A tryptophan on one of the target's helices is the landmark of this site, with a histidine, a tyrosine and a phenylalanine extending the aromatic surface around it. Our target is a spermine/spermidine acetyltransferase from Bacillota, and our binder is a 69-residue minibinder.

Here is the target: MVRLAEVTADNWYQVAKLKFADSQKGFVALNSFSLAQAHYMPHCMPLAVYDDDTLVGFCMYGLDPEDGQYWIMRLMVDEKFQSRGYGRKAMELVLGIIRKDACGHAVYLSSEPENAWGKALYESLGFIPDGRVIDGEIVYKLEY

And here is the starting design: GIGFSTEDLKALLAMLQEQAREARETGQDKRPPSSRRSYNHPSFPPPERLIELTEADIAQMEREERARQ

The two are predicted to dock like this:
Amino acid sequence: MVRLAEVTADNWYQVAKLKFADSQKGFVALNSFSLAQAHYMPHCMPLAVYDDDTLVGFCMYGLDPEDGQYWIMRLMVDEKFQSRGYGRKAMELVLGIIRKDACGHAVYLSSEPENAWGKALYESLGFIPDGRVIDGEIVYKLEY
Amino acid sequence: GIGFSTEDLKALLAMLQEQAREARETGQDKRPPSSRRSYNHPSFPPPERLIELTEADIAQMEREERARQ
């Protein structure tokens, strides 16, 4: 069963050591950088993705203090666990967390146009480009 | 957020330094600024500045520990 867990003293090192698949290399910040970001930025919520007791991926979301909106900032699945639907399942779980906030009604993310894996995944979940391009990344929005 | 102990922050710093070295050796550090890839947060430093920030942070933590002893 796919589940999300907090990143803790007991698992952060293994999370940081997860390896990107070739399809994700160059499009997503390294997990070490994301964990450092979460250490200094309280609104960044890092999460480990498990299938039962097996660490398979990493994601991070947060309520951005600048625009007041929820963003999904990171999503990766370890290279050993590709093509098993873990990316989609992790996204569905993160979206479930965000939707529990009574004040929220939308989730944002951005992705490079060349990231075909990300584009296919996000569109299958109902994300639609909102018309913005920020620093070369297309901004997507999911309303609910 | 996540709060690292001093020991874990040292381990994280070592990983950041190794990854920065590997990126220079392979030429992969030609990518756009990290802010574009890490969701545009203007206050968060680029990787080189992050290493410096983390080094200073650890030094301060160690000074405070010695002062309590």

Every structure and binding outcome we discuss is computed, and none is measured.

At the start, the binder's I2 and F4 lie against target H39, while its first helix surrounds target W12 with D8, A11, L12 and M15. A long loop leads to the second helix, which covers target F33, A36 and Y40. All mutations are in the binder, and each variant is built on the running best.

## Variant 1

Applied to this binder, F4Y+S35K+D57Q is predicted to be beneficial for binding. Y4 keeps an aromatic ring against target W12 and H39, and K35 reaches target E112. Q57 hydrogen bonds to both H39 and Y40 of the target, where aspartate bonded only to Y40. The binder also shifts, pairing the backbone of I2 with target A9. We can't divide the credit, and all three mutations carry forward as the running best.

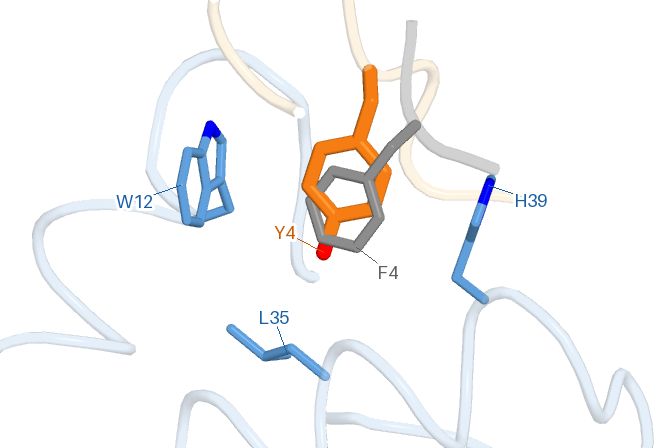
F4Y beside target W12, L35 and H39, with the old side chain gray, the new one orange and target residues blue. Here and below, any dashes link polar atoms that lie close in one sampled model; the description keeps to bonds found in a majority of the models.

## Variant 2

Given R37P+H41Q+P46L, the variant is expected to roughly equal the running best. P37 finds target W71, where arginine had no lasting partner. Q41 rests on target E66 as histidine did, and L46 loses proline's faint touch on target F33. These look like small trades, and we keep variant 1.

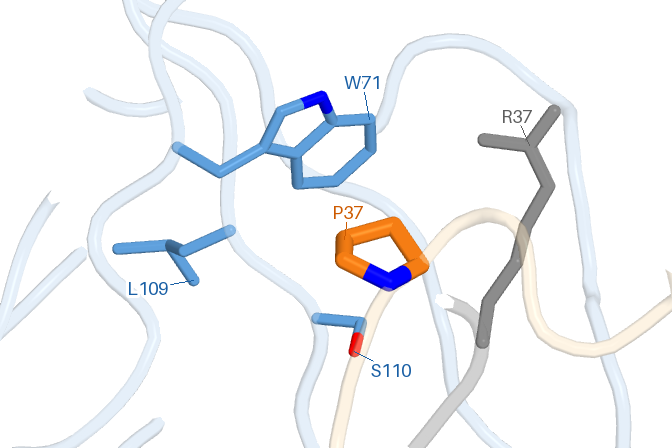
R37P near target W71, L109 and S110, with the old binder overlaid on the new pose.

## Variant 3

Here is the prediction for Y4H+H41N+L53F: binding is sharply down. H4 only grazes target H39, whereas tyrosine lay against both it and W12, and nearby I2 loses its hold on target V7, T8 and A9. N41 leaves target E66, while F53 stays on target Y40. Perhaps the smaller, more polar ring at position 4 cannot seat the binder's N-terminal segment.

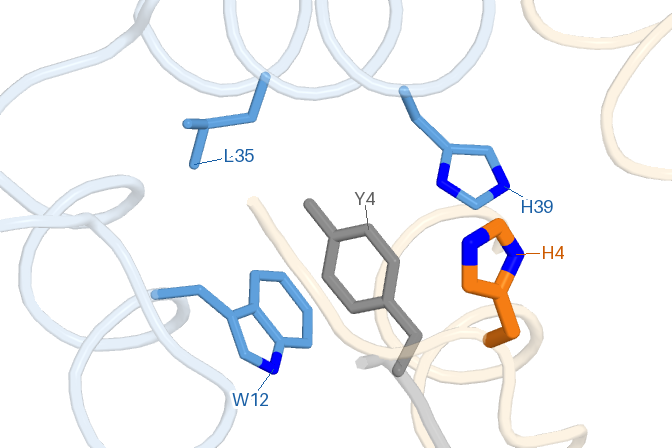
Y4H with target W12, L35 and H39.

## Variant 4

For I2M+Y39R+P45R+L50N, the computed call is strongly unfavorable. The binder can't be placed reliably, so we have only the old contacts to go on. L50 sat among target F33, A36, Q37 and Y40, a largely nonpolar patch that probably suits asparagine poorly. The other mutations replace residues lying on target V7, M73 and M41, and may share the blame.

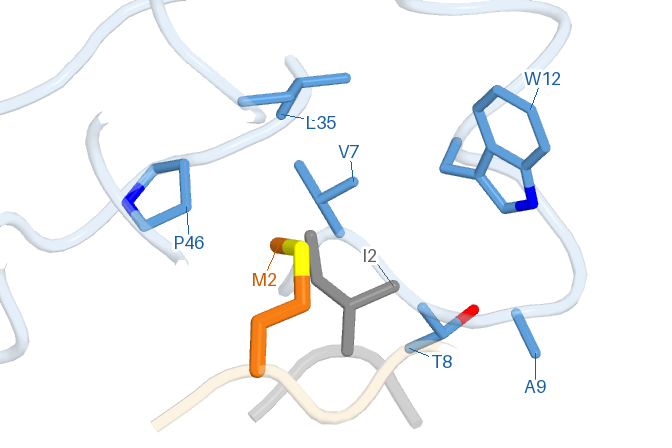
I2M among target V7, T8, A9, W12, L35 and P46.

## Variant 5

Probably, by this prediction, L12R+M15F+L16S+L50F leaves the binder holding the target far less tightly. No trustworthy pose emerges. The four original side chains formed a hydrophobic face stretching from target W12 and Y13 to F33 and Y40. Introducing a charge, a small hydroxyl and two bulky rings plausibly spoils that fit.

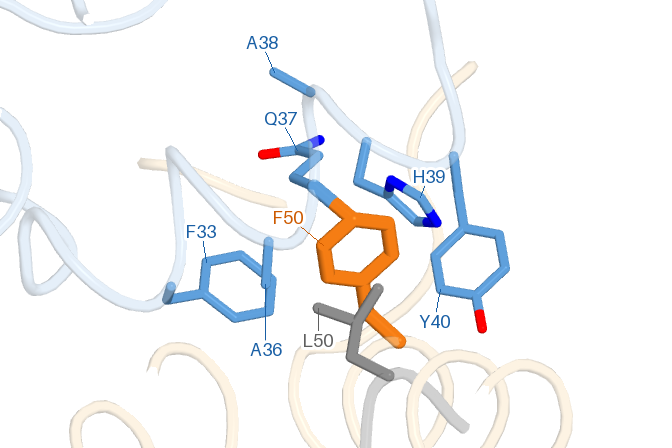
L50F with target F33, A36, Q37 and Y40.

## Variant 6

Applied to the running best, Y4R+L9I+F44R is predicted to be highly detrimental. R44 trades target M41 for a salt bridge with E137, and I9 settles against target H39. But R4 abandons target W12 and H39, and the hydrogen bonds from D8 to target W12 and from I2 to target A9 disappear. The gains apparently cannot pay for the damage around the tryptophan.

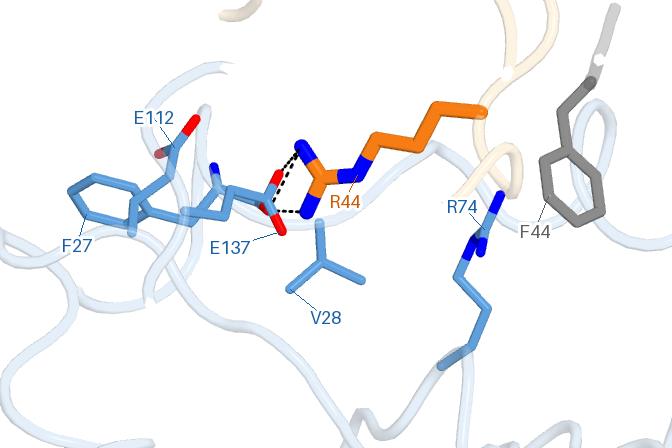
F44R near target F27, R74 and E137, with the old binder overlaid on the new pose.

## Variant 7

Given L16Y+F44Y+L50I+L53T, the variant is expected to fall short of the running best. Y16 trades target A36 for L30 and S32, Y44 adds target P42, and I50 and T53 keep their predecessors' partners. Those contacts don't explain the drop. The cause may be the accompanying shift, which breaks the hydrogen bonds to target A9 and W12.

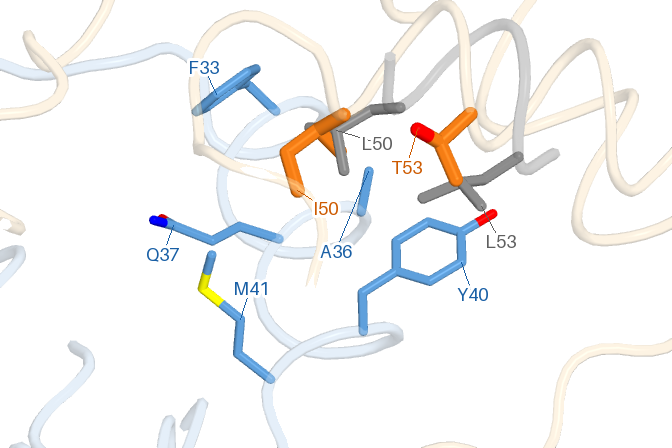
L50I+L53T with target F33, A36, Q37, Y40 and M41.

## Variant 8

Here is the call for Q19L+Y39S+H41R+T54W: predicted binding is far down, with no dependable pose. Q19 hydrogen bonded to target S32, which a leucine side chain cannot do, and T54 bonded to target Y40, where tryptophan adds considerable bulk. The rings against target M73 and E66 go too. Any of these could matter.

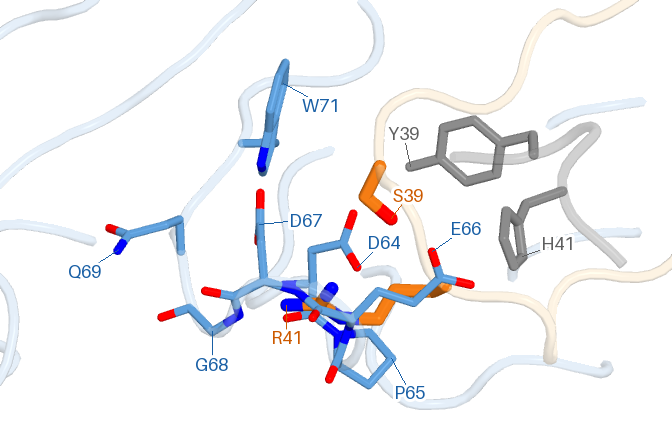
Y39S+H41R near target D64, E66 and W71, with the variant overlaid on the earlier pose.

## Variant 9

Y4R+M15V+L53V is evaluated next, and the prediction is very unfavorable. We get no reliable placement to inspect. The ring that met target W12 and H39 is gone, and two side chains are shortened. Valine may lack the reach of M15, which spanned target Y13, A16, K17 and S32, or of L53 on target Y40.

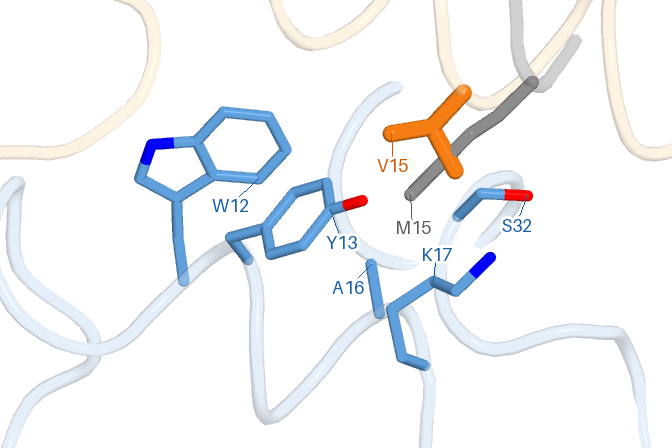
M15V with target W12, Y13, A16, K17 and S32.

## Variant 10

As modelled, G3L+S34Y+Y39V+T54L probably leaves binding about as tight. L3 still only brushes target A9, Y34 leaves target D135, and V39 leaves target M73. L54 swaps hydrogen bonds to target Y40 for packing, while the backbone of L53 picks up a bond there. Notice that the bond from I2 to target A9 also goes, so losing it need not be costly. Variant 1 stays.

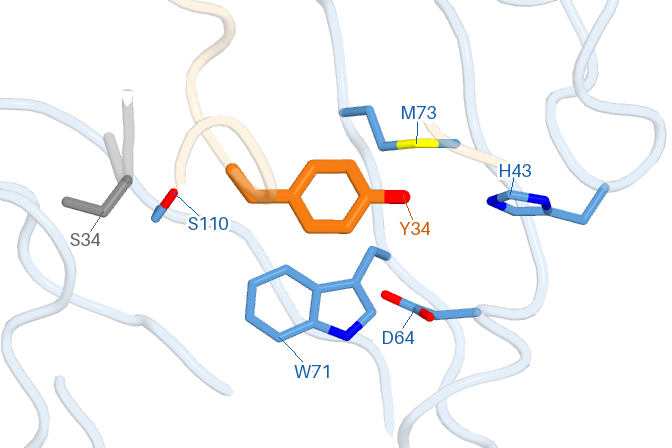
S34Y near target D64, W71 and M73, with the old binder overlaid on the new pose.

## Variant 11

Applied to this binder, A11R+M15L+K35V is predicted to be neutral. R11 extends from target W12 to Y13, while L15 keeps target Y13 and S32 but gives up A16 and K17. V35 lets go of target E112. Gains and losses may cancel, and nothing carries forward.

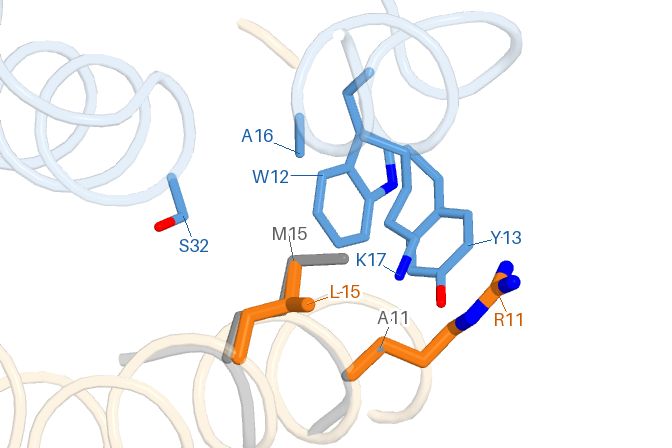
M15L+A11R with target W12, Y13, A16, K17 and S32.

## Variant 12

Given I2Q+Y4R+D8I+F44V, the variant is expected to fall far short of the running best. Q2 loses target V7, T8 and A9, I8 cannot keep aspartate's hydrogen bond to target W12, and V44 moves from target M41 to F33. R4 forms a salt bridge with target D10, seemingly a poor substitute for aromatic packing on W12 and H39.

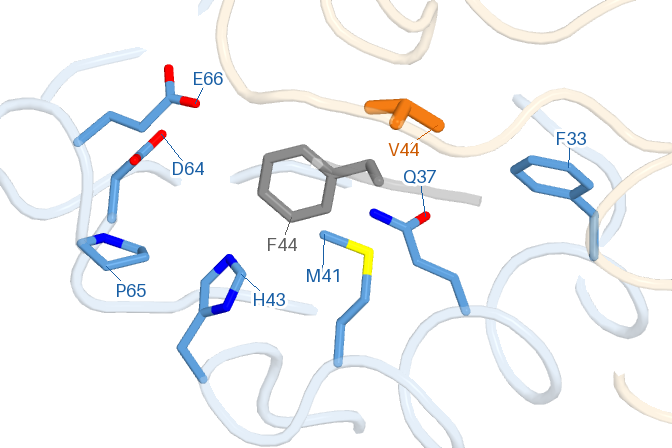
F44V with target F33, Q37 and M41.

## Variant 13

Here is the prediction for A11P+L12M+R31A: binding is steeply down. P11 and M12 still touch target W12, though M12 loses target S32, and A31 loses a salt bridge to target E112. Proline lacks the backbone NH that a helix uses, so distortion of the first helix is a plausible cause, though it isn't isolated here.

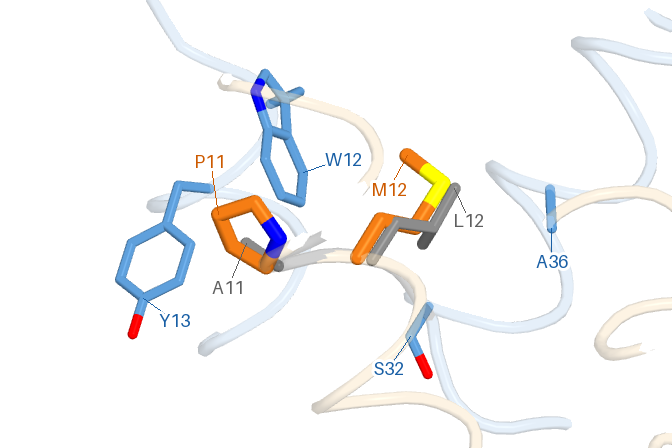
L12M+A11P with target W12, Y13, S32 and A36.

## Variant 14

For L16Q+R36M+H41Y+Q57D, the computed verdict is strongly unfavorable, and the pose is uncertain. L16 lay on target F33 and A36, nonpolar partners that may disfavor glutamine. Q57D restores a residue that originally reached target Y40 but not H39. H41 rested on target E66 and R36 was hardly engaged, so their share is unclear.

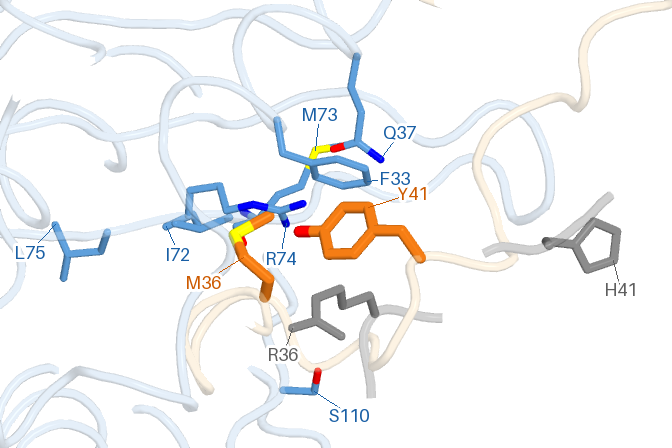
H41Y+R36M near target F33, M73 and R74, with the variant overlaid on the earlier pose.

## Variant 15

Probably, R31Y+K35S+P45T leaves predicted binding just about as tight. Y31 exchanges the salt bridge with target E112 for packing on F33, while S35 and T45 release target E112 and M41. That bridge therefore looks dispensable, which points suspicion in variant 13 toward the helix mutations. The running best is unchanged.

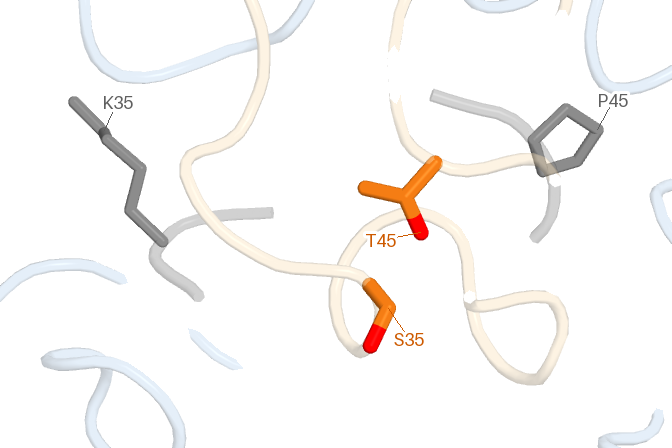
K35S+P45T, with the old binder overlaid on the new pose and no target residue near enough to draw.

## Variant 16

Applied to this binder, A11I+H41Q+P46L+P47L is predicted to be beneficial. I11 covers target Y13 as well as W12. L46 lies against target F33 and M41, where proline only skimmed F33, and L47 keeps that same ring. Q41 leaves target E66 to hydrogen bond with E137, and in the shifted pose R36 and R37 form salt bridges with target D64 and D135.

Recall that H41Q and P46L gave no gain alongside R37P. The difference may lie in A11I, P47L or keeping R37. All four mutations join the running best.

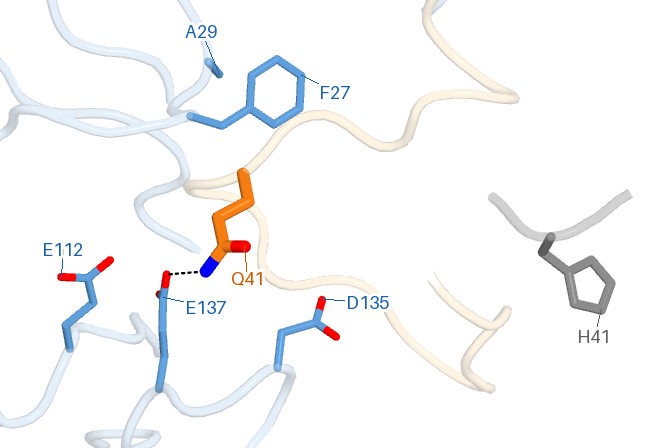
H41Q near target F27, D135 and E137, with the old binder overlaid on the new pose.

## Variant 17

Given L12Y+R36Q+N40I, the variant is expected to fall well below the new running best. Y12 keeps target W12 but loses S32 and A36. Q36 gives up salt bridges to target D64 and D67, and I40 trades hydrogen bonds with target A29, S110 and E137 for contact with M73. The large loss may reflect both an oversized helix residue and a dismantled polar network.

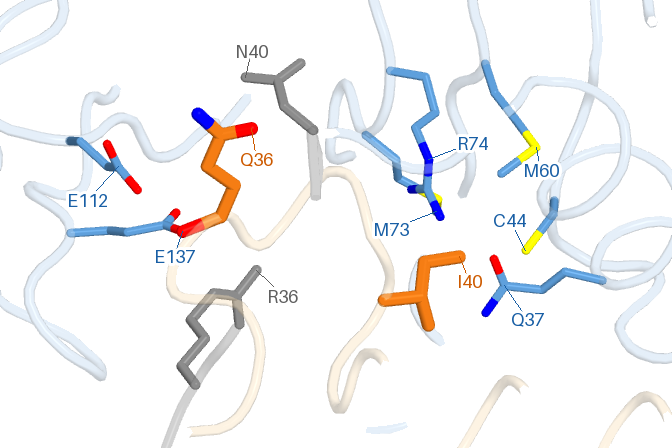
N40I+R36Q near target M73, R74 and E137, with the old binder overlaid on the new pose.

## What this target wants

The overall best is variant 16, predicted to bind far better than the start, with a confidently modelled interface. It carries F4Y+A11I+S35K+H41Q+P46L+P47L+D57Q.

Its sequence is: GIGYSTEDLKILLAMLQEQAREARETGQDKRPPSKRRSYNQPSFPLLERLIELTEAQIAQMEREERARQ

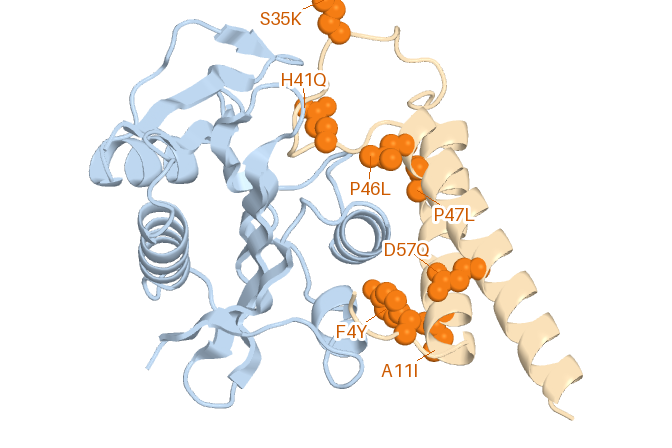
The final complex, with the target pale blue, the binder pale orange and side chains that differ from the start as orange spheres.

Since mutations always come in groups, our lessons are inferences. Around target W12, the predictions favor a hydrophobic collar on the binder: I2, a tyrosine-like ring at 4, I11, L12, and methionine or leucine at 15, edged by hydrogen bonds from D8 and Q19. Over target F33, A36 and Y40, they favor leucines at 16, 46, 47, 50 and 53, with Q57 bonding to target H39 and Y40.

The target's acidic patch calls for different chemistry. There the predictions favor arginines at binder positions 36 and 37, facing target D64, D67 and D135, and polar side chains at 38, 40 and 41, facing target E137.

As for what to avoid, every variant with arginine or histidine at 4, a replacement for I2, L12, L16 or L50, or proline at 11 is predicted to bind less well. The predictions favor keeping the tryptophan covered first, and adding charge pairs in the loop on top of that.